Designing a minibinder against a Por secretion system sorting domain

The target is a Por secretion system C-terminal sorting domain-containing protein from Epilithonimonas, possibly just one domain of it.

Target sequence: MVTLAADNSGKNGILIYKDNENFIVKSENNLDEVSVYDTVGRLIYISKNAKKEVLINKNNLPEGMYIIKAISRNTTITKKVLK

Starting binder, 64 residues: SNKMIAAIILKILESLFKLFTDYLKRKAKEEGDEDGDGPYTPEEDARAIALIDAIEKERKLAAQ

Structure prediction before any mutation:
């Protein structure tokens, strides 16, 4: 079952949230970059495919905090997420 | 050399990033925020972006 929950970090039309399988980034405009970093700033995932939705499978990631960076239309936001 | 200096700076930045993420984790626990959706101040957002950009720059230099 996919649970879609509204997130307060939807500023500038970018939503970052999670379900049971994925970190999810959605945007009203093309996402120029989506990247995920661990607690020491190691790059875990990057996508530059100009999509409006990016799904990042988290099943093989260790439990802990991650920082997701999303860039769209000259706007960069980050969000902390726990797995 | 510039590569050696970058490697040293990178380790410092990784330590600062770890301190920053530990602070965020502690703050989320104190607020009972299981999903990590507590307030993310503009200063925290700007700090995260700045540290990530610096780390990426130094990591590329150190790997040359």
């Amino acid at each position: 079952m996919v649970t879609l929950a509204a997130d307060n970090s939807g500023k500038n039309g970018i939503l970052i949230y999670k379900d049971n399988e994925n970190f999810i980034v959605k945007s009203e405009n093309n996402l120029d970059e989506v990247s995920v970093y661990d607690t020491v700033g190691r790059l875990i995932y990057i996508s530059k495919n100009a999509k409006k939705e990016v799904l990042i499978n988290k099943n093989n990631l260790p439990e802990g905090m991650y920082i997701i960076k999303a860039i769209s239309r000259n706007t960069t936001i980050t969000k902390k997420v726990l797995k | 050399s510039n590569k050696m200096i970058a490697a040293i700076i990178l380790k410092i930045l990784e330590s600062l990033f770890k301190l920053f993420t530990d602070y965020l984790k502690r703050k989320a626990k104190e607020e009972g925020d299981e999903d990590g959706d507590g307030p993310y101040t503009p200063e925290e957002d700007a700090r995260a972006i700045a540290l990530i950009d610096a780390i990426e720059k130094e990591r590329k230099l150190a790997a040359q």

The site on the target spans strand residues, including K18, Y37, M65, I67, K69 and T76 to L82, and a loop from D38 to L43. The binder faces it with two helices and their connecting loop. Every structure and outcome here is computed, and nothing is measured in an assay. Each trial mutates the parent, the best binder so far.

Problem 1. What does Y40L, in the binder's loop, do?

Solution. Predicted affinity rises. The tyrosine lies against target T78 and K79, whereas leucine packs on K80, and binder D33 gains a salt bridge to that lysine. The smaller side chain may let the loop settle better along the strand. Y40L is carried forward.

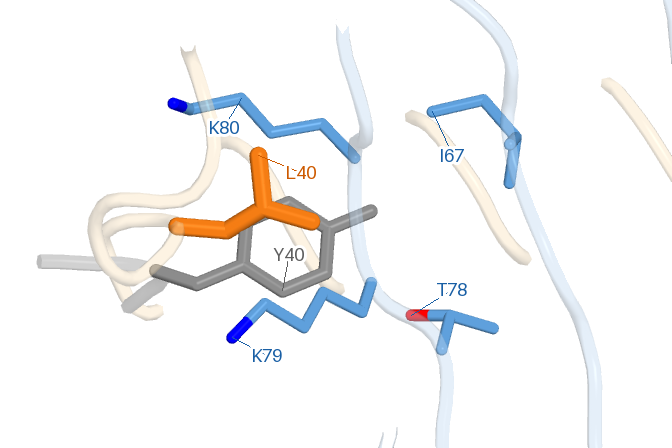
Y40L near target T78, K79 and K80, with the old side chain gray, the new one orange and target residues blue. In every panel, a dashed line is a polar contact in that particular model; the text counts only contacts that most of the models share.

Problem 2. How does K25I/E56K, with one mutation in each helix, fare?

Solution. The modelled interface deteriorates sharply. Binder residue 25 shifts from target L82 to M65. Residue 56 leaves target Y37 and brings a positive charge near target K69. Repulsion is plausible, but neither mutation is tested alone.

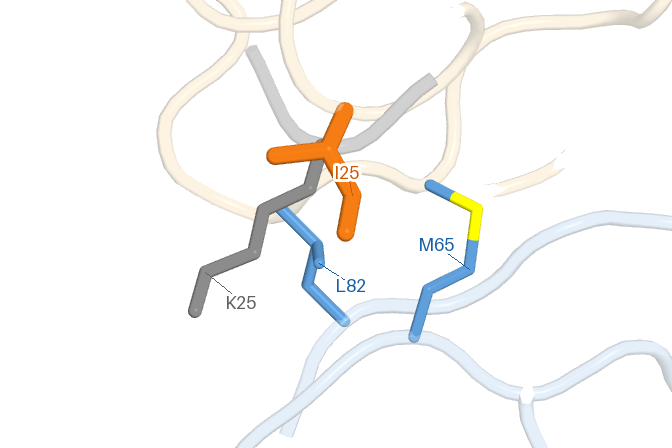
K25I with target M65 and L82.

Problem 3. What follows from L24D in helix 1?

Solution. Predicted affinity falls steeply, and the model cannot place the binder with confidence. The parent's leucine rests on target M65 and K80. A short, charged aspartate probably cannot replace that nonpolar packing.

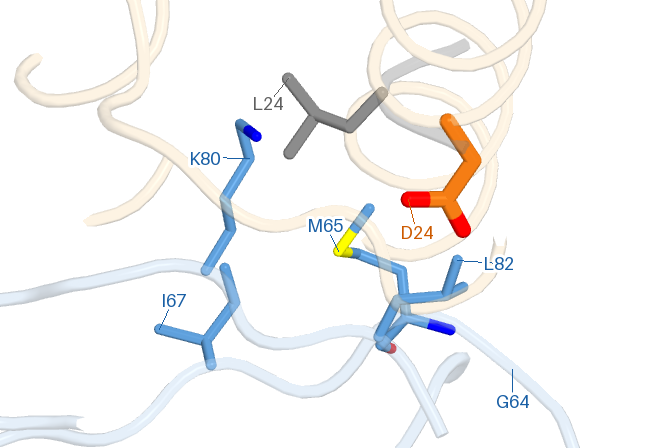
L24D, overlaid on the parent's pose, with target M65, I67 and K80.

Problem 4. What is the effect of K25M in helix 1?

Solution. Predicted affinity holds about level, so the parent stays. Methionine keeps the lysine's contact with target L82 and adds M65. Both side chains are long and flexible, suggesting that the charge is dispensable here.

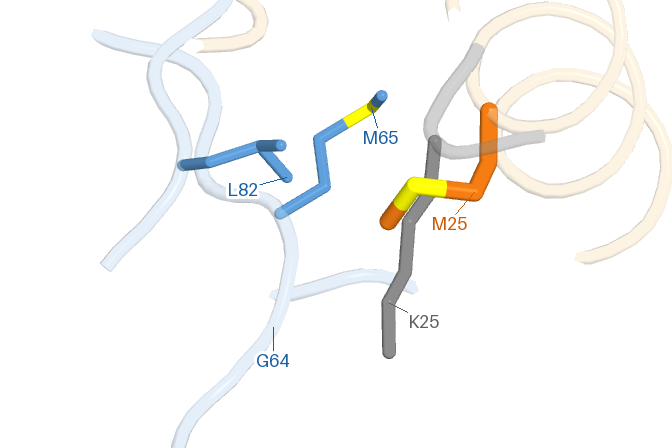
K25M beside target M65 and L82.

Problem 5. How does T21I/D35N, in helix 1 and the loop, compare?

Solution. The modelled interaction gets weaker. Isoleucine reaches target I67 but cannot make the threonine's hydrogen bond to the target T39 backbone. Binder N35 keeps a backbone hydrogen bond with target K18 but stops packing on it. Either loss could be responsible.

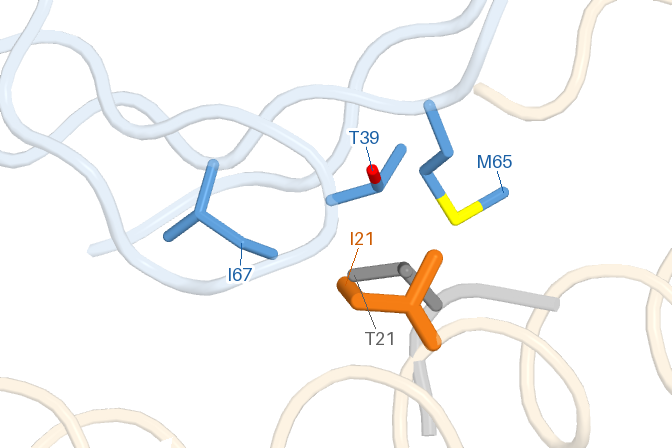
T21I among target T39, M65 and I67.

Problem 6. What happens with D35P/E56L, in the loop and helix 2?

Solution. The modelled interface deteriorates badly, leaving no reliable pose. In the parent, D35 contacts target K18 and E56 lies against target Y37. Proline may distort the loop, though this pair cannot apportion the blame.

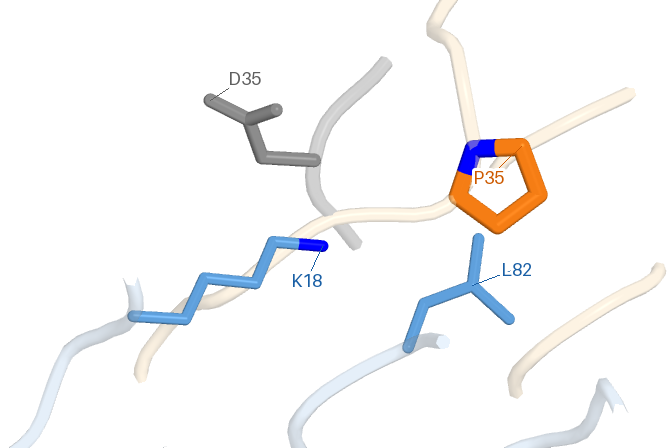
D35P, overlaid on the parent's pose, with target K18 and L82.

Problem 7. What does D45Q do in helix 2?

Solution. Predicted affinity falls. Aspartate hydrogen-bonds to target T78, while the longer glutamine rests on I77 instead. Losing that bond may contribute.

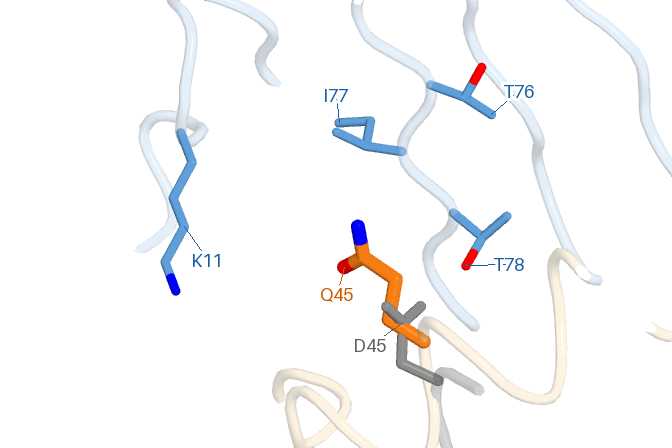
D45Q with target T76, I77 and T78.

Problem 8. How does the loop mutation D37Y turn out?

Solution. The modelled interaction gets much weaker. The tyrosine packs on target Y17, K18 and V81 and bonds to the K18 backbone, but the parent's backbone hydrogen bond with target K79 disappears. The ring may pull the loop out of place despite its added contacts.

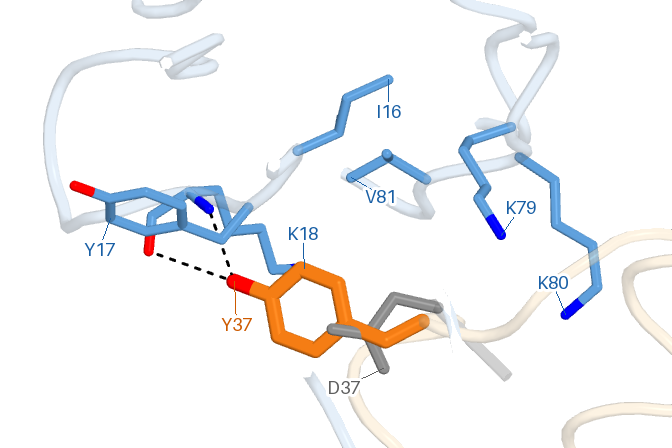
D37Y near target Y17, K18, K79 and V81.

Problem 9. What comes of L40I in the loop?

Solution. The modelled interface deteriorates. Both isomers pack on target K80, so the contacts offer no explanation. Isoleucine's branching next to the backbone may suit this loop less well.

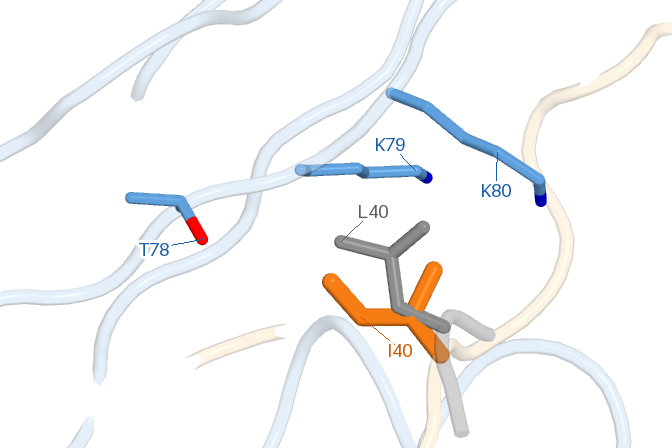
L40I beside target T78, K79 and K80.

Problem 10. How does E34S/E56Y, in the loop and helix 2, fare?

Solution. Predicted affinity is essentially unchanged, and the parent stays. Binder residue 34 only grazes target L82 either way. Residue 56 leaves target Y37 and finds no lasting partner, so neither glutamate appears essential.

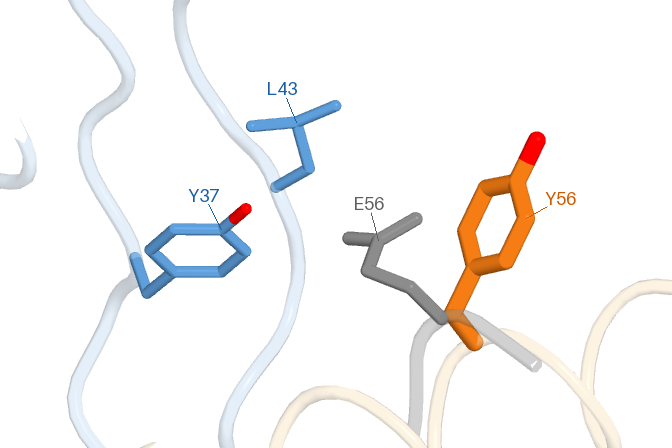
E56Y with target Y37 and L43.

Problem 11. What does the loop mutation D35P do alone?

Solution. The modelled interaction gets weaker. Proline gives up the aspartate's packing and backbone hydrogen bond with target K18 and merely brushes L82. Binder D37 takes over K18, apparently without compensating. The milder drop suggests that E56L adds to the damage in trial 6.

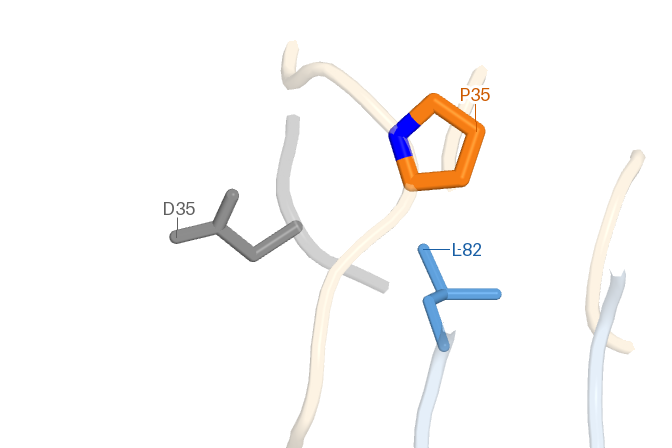
D35P near target L82, with the parent overlaid on the new pose.

Problem 12. What follows from D45N in helix 2?

Solution. Predicted affinity falls. Asparagine keeps the hydrogen bond to target T78 and adds one to its backbone, so bonding there is not enough. The cost may lie elsewhere, as binder D35 lets go of target K18 and binder K25 of target L82.

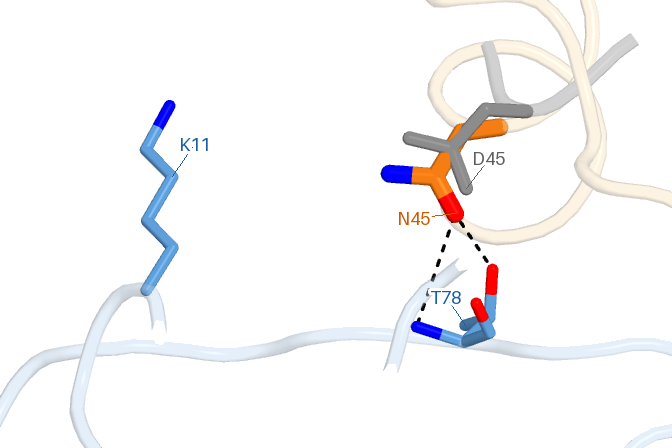
D45N with target K11 and T78.

Problem 13. How does G36I/R59V, in the loop and helix 2, compare?

Solution. The modelled interface is about as good as before, and the parent stays. Isoleucine keeps the glycine's backbone hydrogen bond with target K80 and adds packing on M65 and L82. Valine loses the arginine's bond to the target G41 backbone. Gain and loss may cancel.

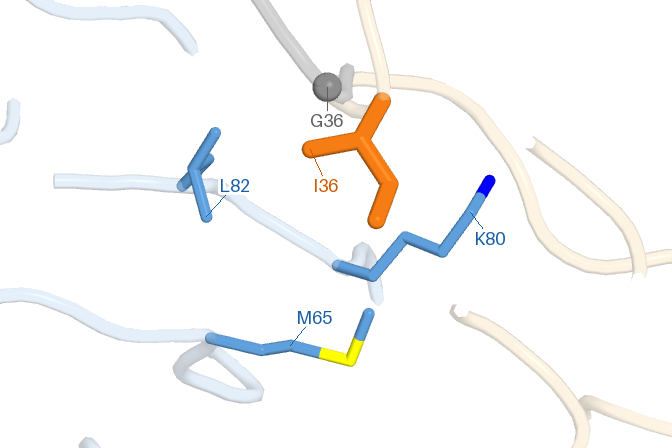
G36I with target M65, K80 and L82.

Problem 14. What is the effect of G36M in the loop?

Solution. The modelled interface deteriorates. Methionine packs on target L82 but loses the backbone hydrogen bond with K80. Since isoleucine retains it, that bond may matter more than having glycine here.

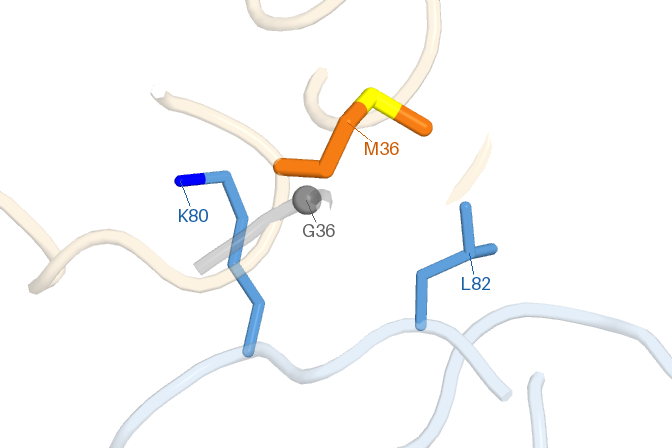
G36M beside target K80 and L82.

Problem 15. What does T21N do in helix 1?

Solution. The modelled interaction gets stronger. Asparagine still packs on target T39 and M65, but its hydrogen bond goes to the backbone of M65 instead of T39. Binder D35 also gains a salt bridge to target K18 and a backbone bond with L82. The amide probably suits a spot where backbone needs a polar partner. T21N joins the parent.

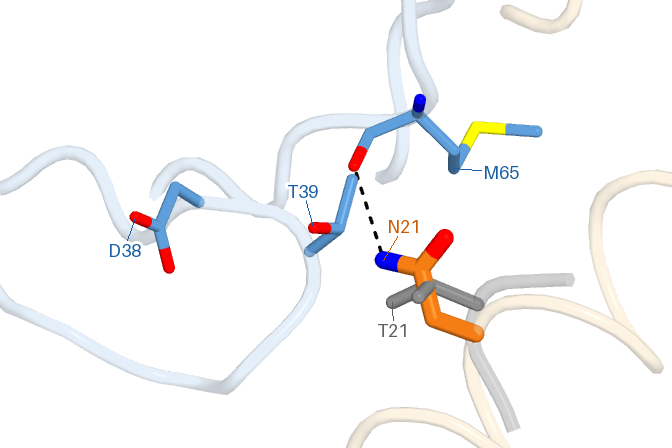
T21N among target D38, T39 and M65.

Problem 16. How does the loop mutation D35S turn out?

Solution. Predicted affinity falls sharply. Serine hardly reaches target K18 or L82, losing the aspartate's salt bridge, packing and backbone bonds. Binder D37 pairs with target K18 instead, but the small, neutral serine seems unable to hold the loop as before.

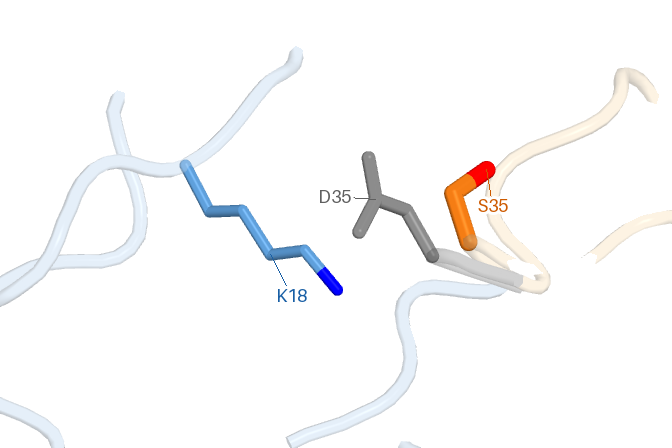
D35S with target K18.

Problem 17. What comes of D45H/I55L, both in helix 2?

Solution. The modelled interface improves. Histidine keeps the hydrogen bond to target T78 and adds packing along T76, I77 and T78. Leucine settles on target G41, which isoleucine only skims. In the loop, binder D35 loses contacts with target K18, while binder D37 forms a salt bridge to it and binder G38 bonds to the target K80 backbone. Closer packing may explain the gain, but neither mutation can be credited alone. Both are kept.

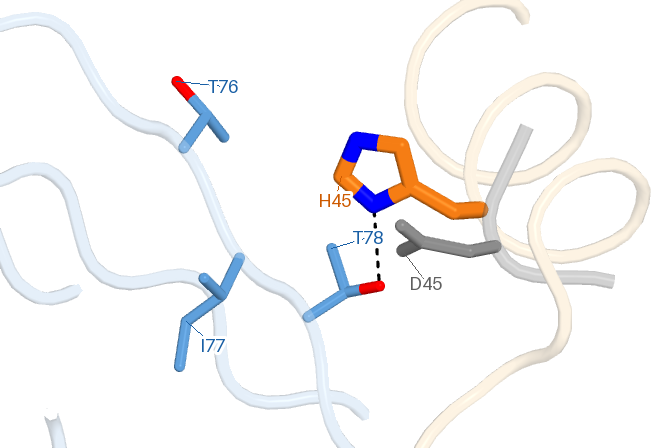
D45H with target T76, I77 and T78.

The best design overall is Y40L/T21N/D45H/I55L, whose modelled interface is confident and far better than the starting one.

Final sequence: SNKMIAAIILKILESLFKLFNDYLKRKAKEEGDEDGDGPLTPEEHARAIALIDALEKERKLAAQ

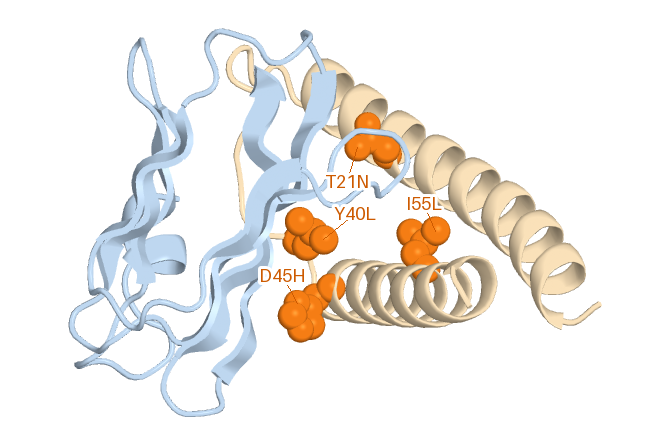
The final complex, with the target pale blue, the binder pale orange and the mutated side chains as orange spheres.

For this target, the predictions favor nonpolar packing with well-placed hydrogen bonds. In helix 1, binder F17 and F20 cover target I67, L24 packs on target K80, N21 bonds to the target M65 backbone, and position 25 takes a long lysine or methionine. The binder's loop does best with leucine at 40, aspartates at 35 and 37 near target K18, and backbone bonds to the strand around target K80. In helix 2, the favored pair is histidine at 45, against target T78, and leucine at 55, against target G41, while I52 packs on target Y37.

The predictions argue against aspartate at binder position 24, proline or serine at 35, methionine at 36, tyrosine at 37, isoleucine at 40, glutamine or asparagine at 45 and, less certainly, a positive charge near target K69.